The target was a probable RNA 2'-phosphotransferase from Fusobacterium nucleatum subsp. nucleatum. Its binding site spanned helices, loops and a little strand, with many lysines, arginines and histidines beside a small hydrophobic patch.

Target sequence: MDNDVKLGRFISLILRHKPETINLKLDKNGWANTKELIEKISKSGREIDFEILERIVNENNKKRYSFNEDKTKIRAVQGHSIEVNLELKEVVPPAILYHGTAFKTLESIKKEGIKKMSRQHVHLSADIETAKNVATRHSGKYIILEIDTEAMLKENYKFYLSENKVWLTDFVPSKFIKF

Starting minibinder, 94 residues: NKKLLRELKRLLRRLKKAMRSGISDESDEEFFKQFMKLADRFVKWLAKDRDKQLKKEQKAKGPKLKIDDVNFGFSPEMMETLDVMLEILEMFDQ

This is the structural model for those sequences.
Amino acid sequence: MDNDVKLGRFISLILRHKPETINLKLDKNGWANTKELIEKISKSGREIDFEILERIVNENNKKRYSFNEDKTKIRAVQGHSIEVNLELKEVVPPAILYHGTAFKTLESIKKEGIKKMSRQHVHLSADIETAKNVATRHSGKYIILEIDTEAMLKENYKFYLSENKVWLTDFVPSKFIKF
Amino acid sequence: NKKLLRELKRLLRRLKKAMRSGISDESDEEFFKQFMKLADRFVKWLAKDRDKQLKKEQKAKGPKLKIDDVNFGFSPEMMETLDVMLEILEMFDQ
Repeated sequence: MDNDVKLGRFISLILRHKPETINLKLDKNGWANTKELIEKISKSGREIDFEILERIVNENNKKRYSFNEDKTKIRAVQGHSIEVNLELKEVVPPAILYHGTAFKTLESIKKEGIKKMSRQHVHLSADIETAKNVATRHSGKYIILEIDTEAMLKENYKFYLSENKVWLTDFVPSKFIKF
Repeated sequence: NKKLLRELKRLLRRLKKAMRSGISDESDEEFFKQFMKLADRFVKWLAKDRDKQLKKEQKAKGPKLKIDDVNFGFSPEMMETLDVMLEILEMFDQ
């Protein structure tokens, strides 16, 4: 396995889920000190420096991480299970968004809607191809659900767009989902 | 305690196998909750290990030594356990 891939997975564990793995503190907006992140990963035994970290941030095809302007801070741009305020601004979504999921979740979604569960947001896809890629990451039969975001907006549901172009909302009631 | 770490690695491997099989009727959220419980146990084990190392260093270098002053490395077994956790996490992360 490529060292950059292993480091990227470790950084995801740290910045999205368990910063305490390396005794790292994040601020309320999810930022970590870049130098401290590098130092603590290095002390844990994995080879890393700023050049390697910058390569991971810039060359990740999903753009999961972002530096601040002077690169003294770094954070995950979405996908947190810890409570952070990413300061996302409300954005008007396309009239339709998609949710790719395992077929076995369909009955739960019909009953309860799409909930954020252990994550900060519900993640929605801009197109069917992206939703399919998300859905097929898991074993088994999948389904792609169509979300009437135009109707949701009329009922004051809010949408956000992450830096890496993932659509986010707090909850999708079943009445807005085309089964 | 290396026994606890080995047990945790075994449980993580079992979770990974169950997730890959596609046979279980458990949802992704149920698997994620199981993963997070095991991850919490690992992190707590690491915190205890850091406290032990800090106390050892304080006896040698003085009581004012702080946790950030100690160089904490992951043992080979810690790294193996972490690697299994990272493989599982990849199955959840976008």

All structures and binding outcomes here were computed, and none came from an assay. Each design was made from the best so far, called the reference, and compared with it.

## Design 1

The predicted affinity of the G73P, E90H, Q94P variant came out ahead of the start. His90 replaced a salt bridge to target Arg9 with a hydrogen bond. Terminal Pro94 moved its backbone bonding from target Arg16 and Arg64 to Lys62, and lay against target Arg119 and His123. Pro73 may have stiffened its loop, where binder Phe72 gained a backbone bond to target Lys43. The edits shared the credit and formed the new reference.

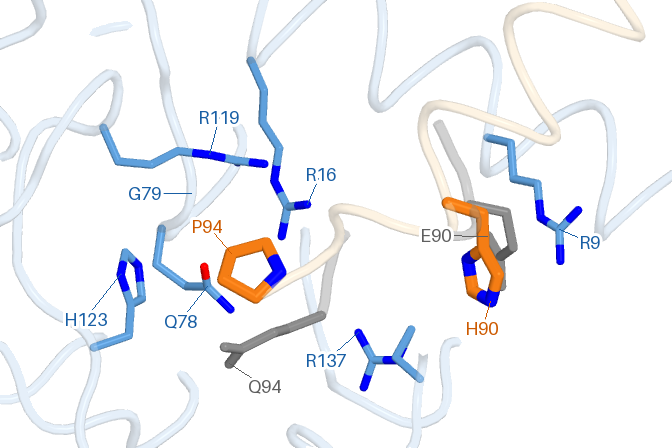
Q94P and E90H, old side chains gray and new orange, with target residues including Arg9, Arg119 and His123 in blue. In every panel, a dashed line is a polar contact in that particular model; the text counts only contacts that most of the models share.

## Design 2

The E29D, Q58R, P73K variant showed essentially unchanged predicted binding and was set aside. The shorter Asp29 lost target Met117 and Ser118, while Lys73 gained a backbone bond to target Lys43, perhaps compensating. Arg58 made no lasting contact.

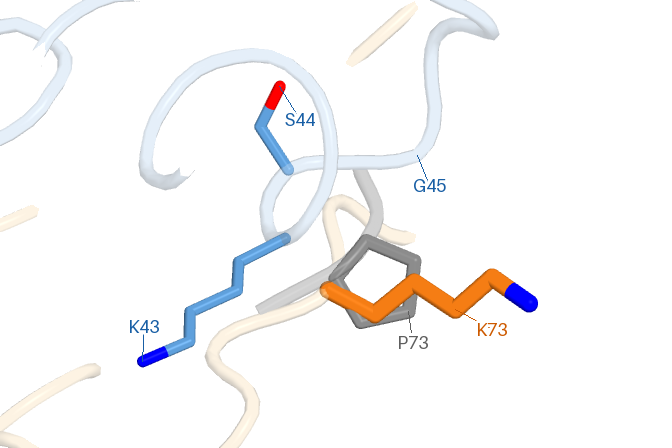
P73K with target Lys43, Ser44 and Gly45.

## Design 3

Incorporating D40W, L89Y and D93T was predicted to reduce affinity sharply. In the reference, Asp40 paired with target Lys18, Leu89 rested on target Leu13 and His17, and Asp93 paired with target Arg16, Arg64 and Arg137. The variant could not be placed reliably, so lost charge pairing and crowding were only possible causes.

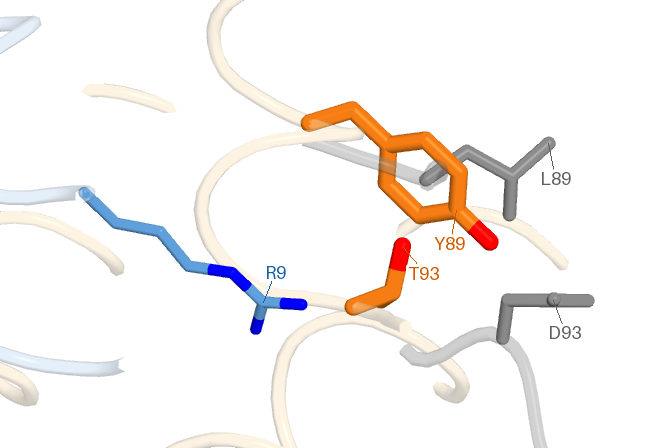
D93T and L89Y with target Arg9, the old binder overlaid on the new pose.

## Design 4

The E87Y variant was modelled as a slightly stronger binder and became the reference. In helix 3, Glu87 and Tyr87 both only grazed target Arg9, leaving the gain unexplained locally. Elsewhere, binder Met19 met target His138, and binder Ser21 bonded to target Lys104.

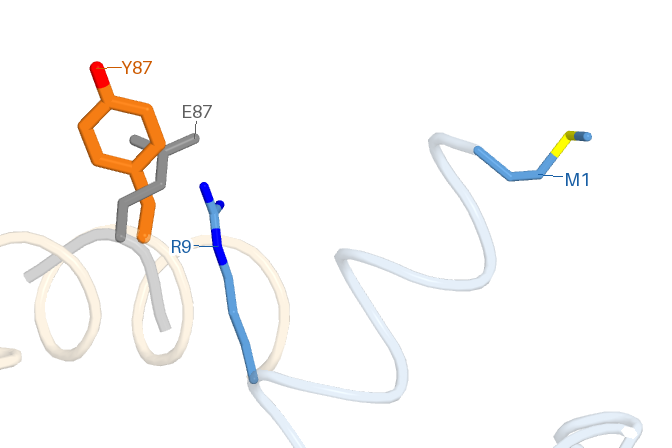
E87Y with target Met1 and Arg9.

## Design 5

With V70I, predicted binding stayed put, as did the reference. Either loop side chain merely brushed target Lys43, so the extra carbon probably had little to pack against.

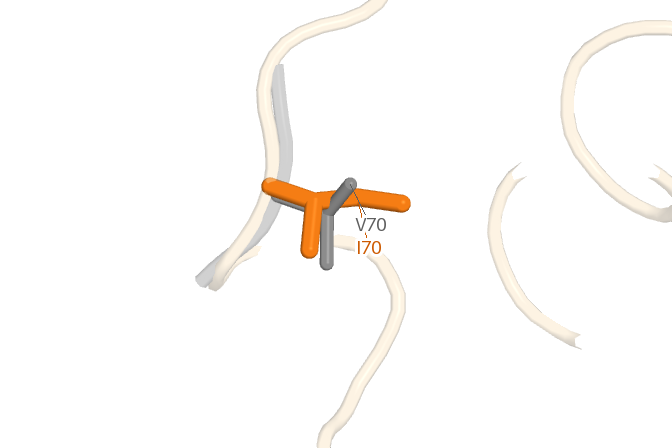
Close-up of V70I.

## Design 6

The computed affinity of the E29F variant came out even with the reference, which stayed. Phe29 in helix 2 kept the packing against target Met117 and Ser118 but lost the hydrogen bonds, suggesting that a larger contact surface could replace them.

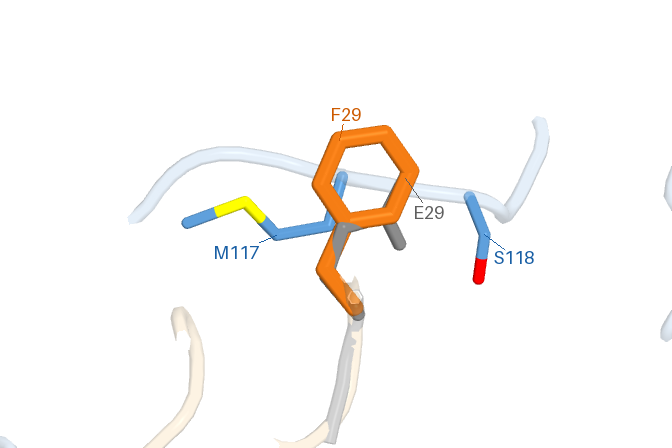
E29F with target Met117 and Ser118.

## Design 7

The N71D, H90D, F92L variant showed similar modelled binding and was not kept. Asp90 restored a salt bridge to target Arg9 without evident benefit. Binder positions 71 and 92 remained at the fringe of the interface.

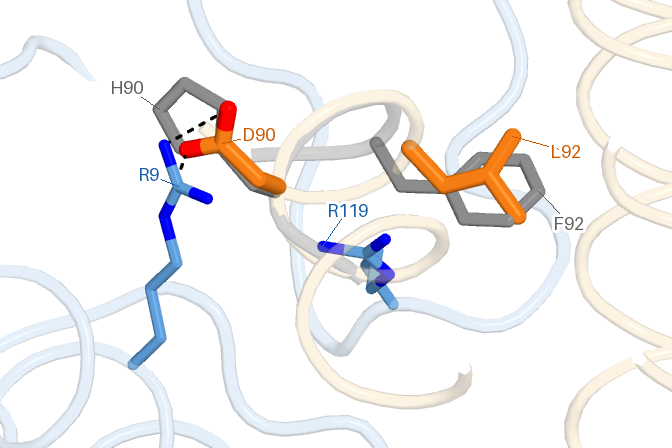
H90D and F92L with target Arg9 and Arg119.

## Design 8

Incorporating D93E was not predicted to alter affinity, so Asp93 stayed. Near the binder's end, the longer glutamate kept the salt bridge to target Arg16, exchanged target Arg64 for Arg119, and hydrogen-bonded to target Ser12 and His17. This basic region apparently accepted either acid.

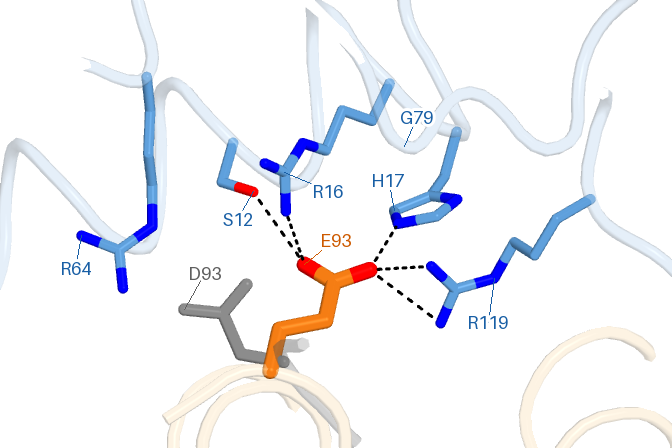
D93E with target Ser12, Arg16, His17, Arg64 and Arg119.

## Design 9

Built from the reference, the D25E, Y87E variant was the weaker predicted binder. Asp25, early in helix 2, had bonded to target Thr101 and Thr105, whereas Glu25 held no stable contact. Its extra length may have spoiled the fit, but Y87E also undid an earlier slight gain.

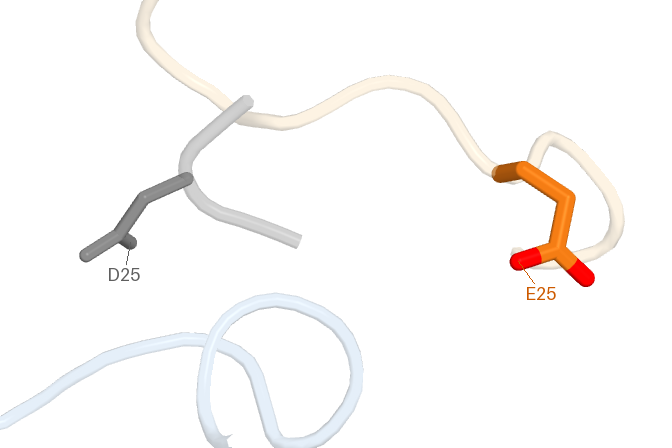
D25E, with the old binder overlaid on the new pose.

## Design 10

With I23H, V43N and D93Q, predicted binding held level, and the reference stood. His23 hydrogen-bonded to target Arg137, and Asn43 to target Thr21. Gln93 gave up the salt bridges but bonded to target Ser12 and His17, so neutral polar contacts may have offset the lost charge.

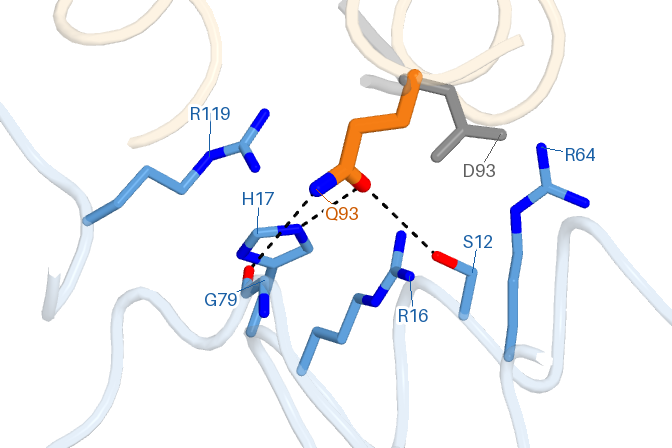
D93Q with target Ser12, Arg16, His17 and Arg64.

## Design 11

The predicted affinity of the P73Y, F74L, H90W variant came out even, and it was dropped. Leu74 lost packing against target Phe10 but preserved the backbone bond to target Ser44. Tyr73 leaned on target Gly45, possibly compensating, and Trp90 stayed against target Arg9.

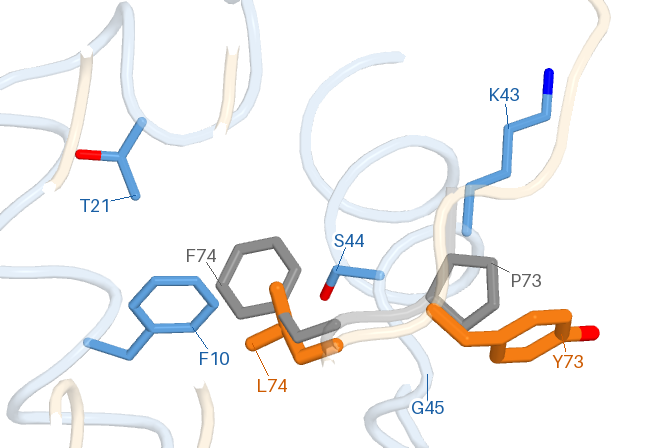
F74L and P73Y with target Phe10, Ser44 and Gly45.

## Design 12

The F72Y, L82Q, L89H variant showed greatly reduced predicted binding. In the reference, Phe72 bonded to target Lys43 through its backbone, while in helix 3 Leu82 covered target Phe10 and Leu89 covered target Leu13 and His17. Polar replacements plausibly disrupted this hydrophobic face, though the new pose was uncertain and no edit was isolated.

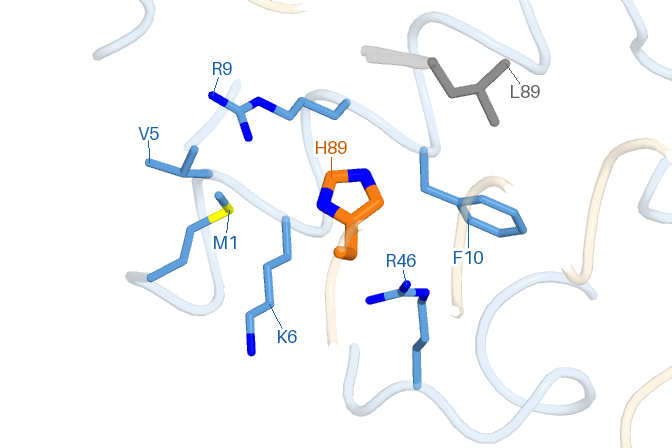
L89H with target Lys6, Arg9 and Phe10, the old binder overlaid on the new pose.

## Design 13

Incorporating M19K and D93E reduced the expected affinity. Lys19 in helix 1 kept contact with target His138 and added bonds to the target backbone at Arg137 and Gly140, but binder Ser21 and Gly22 lost target Lys104. Since D93E alone was neutral, M19K or the combination was the likely cause.

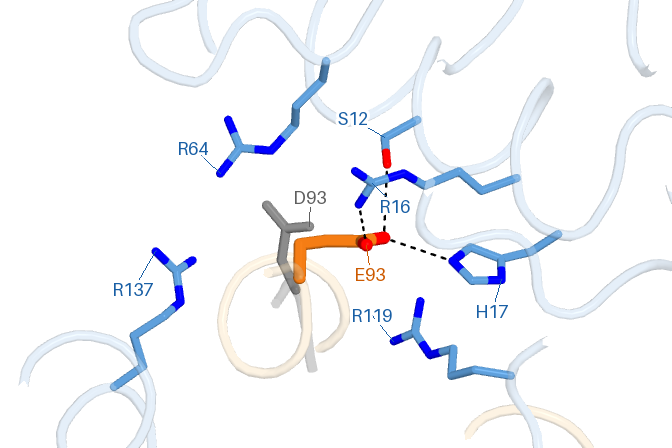
D93E with target Ser12, Arg16, His17, Arg119 and Arg137.

## Design 14

The D93L variant was modelled as a weaker binder than the reference. Leucine traded the salt bridges to target Arg16 and Arg64 for packing against target His17. Unlike glutamate or glutamine, it offered no side-chain hydrogen bonds in return, which probably explained the loss.

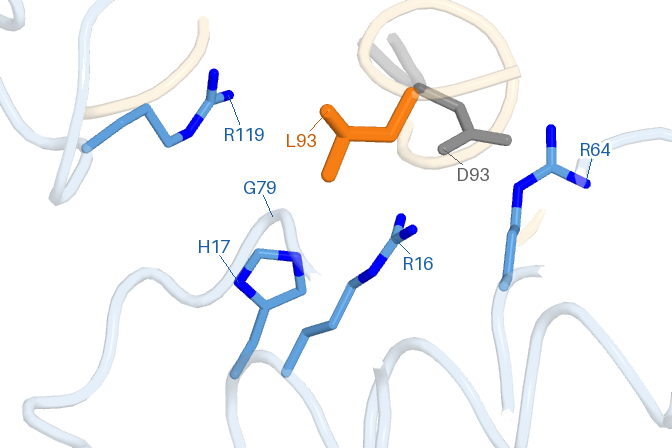
D93L with target Arg16, His17 and Arg64.

## Design 15

With S27T, M79F and D83E, computed binding stayed put, and none was kept. Phe79 added packing against target Gly45, perhaps balancing Glu83's loss of salt bridges to target Lys6 and Arg46. Thr27 did not engage the target.

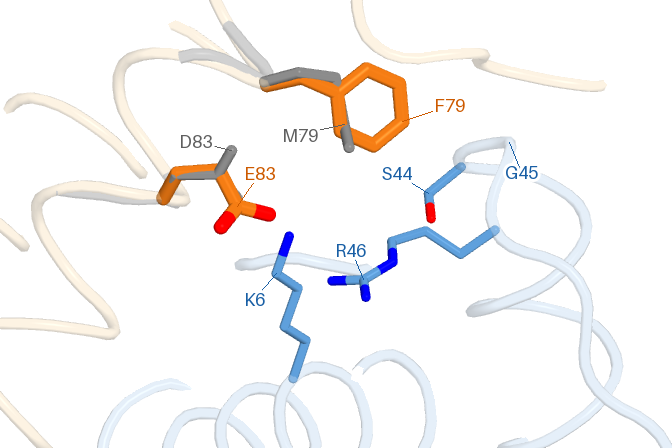
M79F and D83E with target Lys6, Gly45 and Arg46.

## Design 16

The predicted affinity of the S27G, D28E variant came out ahead, making it the reference. Neither helix 2 position had held a stable contact. Gly27 still held none, but Glu28 formed a salt bridge with target Arg137. Longer reach was a plausible cause, although the edits were not separated.

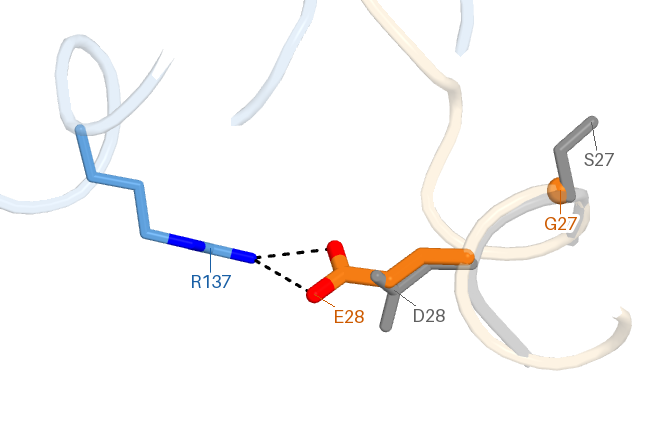
D28E and S27G with target Arg137.

## Design 17

The H90D, M91F, D93E variant showed no real change in predicted binding and was set aside. Asp90 paired with target Arg9, Glu93 again exchanged target Arg64 for Arg119, and Phe91 shifted a backbone bond from target His138 to Arg137. These looked like equivalent trades.

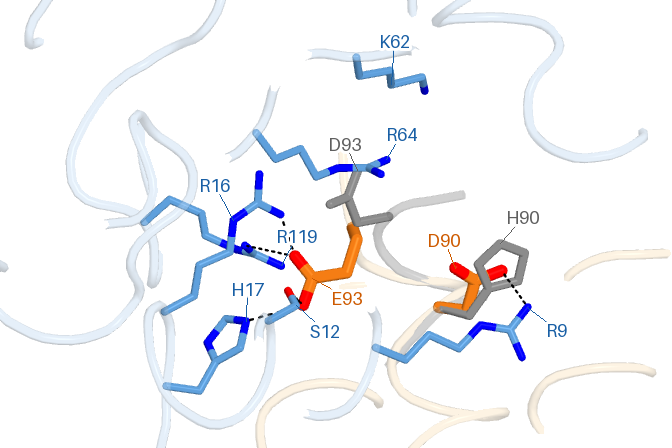
D93E and H90D with target Arg9, Arg16, Arg64 and Arg119.

## Design 18

Incorporating F72T, P73L and P94Y left modelled affinity about the same, and the reference stood. The backbone bond to target Lys43 passed from binder position 72 to 73. Tyr94 lost backbone bonds to target Lys62 and Arg64 but reached target Arg16, Arg119 and His123.

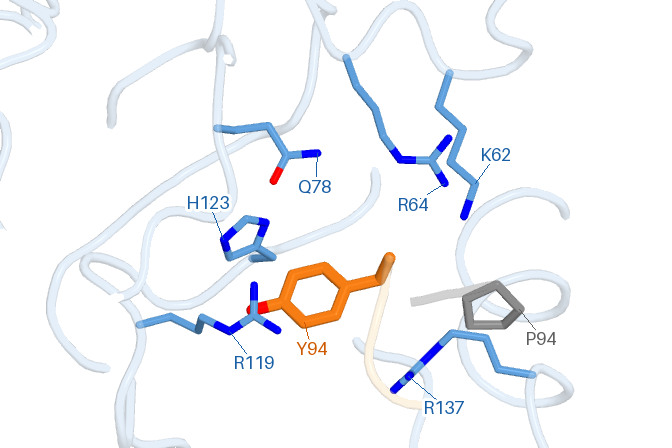
P94Y with target Lys62, Arg64, Arg119 and His123, the old binder overlaid on the new pose.

## The final design

Design 16 was the best overall, carrying S27G, D28E, G73P, E87Y, E90H and Q94P. Its predicted binding was far better than the start's, and its interface was modelled with confidence.

Final sequence: NKKLLRELKRLLRRLKKAMRSGISDEGEEEFFKQFMKLADRFVKWLAKDRDKQLKKEQKAKGPKLKIDDVNFPFSPEMMETLDVMLYILHMFDP

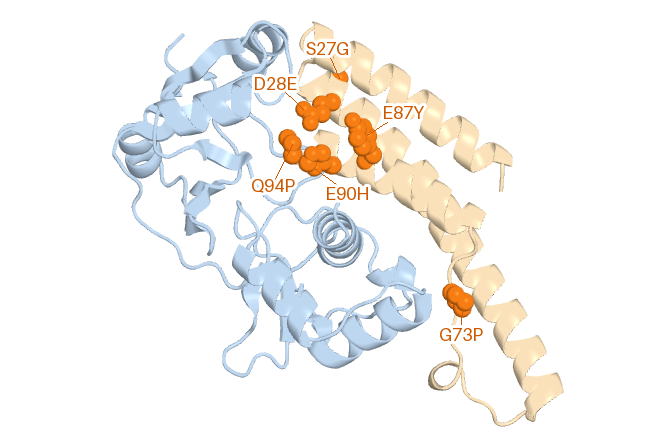
The final complex, target pale blue and binder pale orange, with side chains changed from the start as orange spheres.

The predictions favored a hydrophobic face of binder Leu82, Leu86 and Leu89 over target Phe10, Leu13 and His17, with binder Phe32 also against that histidine. Around it, binder acids met target bases: Glu28 with Arg137, Asp40 with Lys18, Asp83 with Lys6, and Asp93 with Arg16 and Arg64. Binder position 93 also accepted glutamate and, alongside other edits, glutamine. Binder positions 29 and 90 tolerated varied side chains, as did the loop at 72 to 74, which bound largely through its backbone.

The predictions argued against leucine at binder position 93. Less certainly, because the edits came in groups, they favored keeping the binder's Met19 and short Asp25, and avoiding polar or bulky replacements for its Leu82 and Leu89.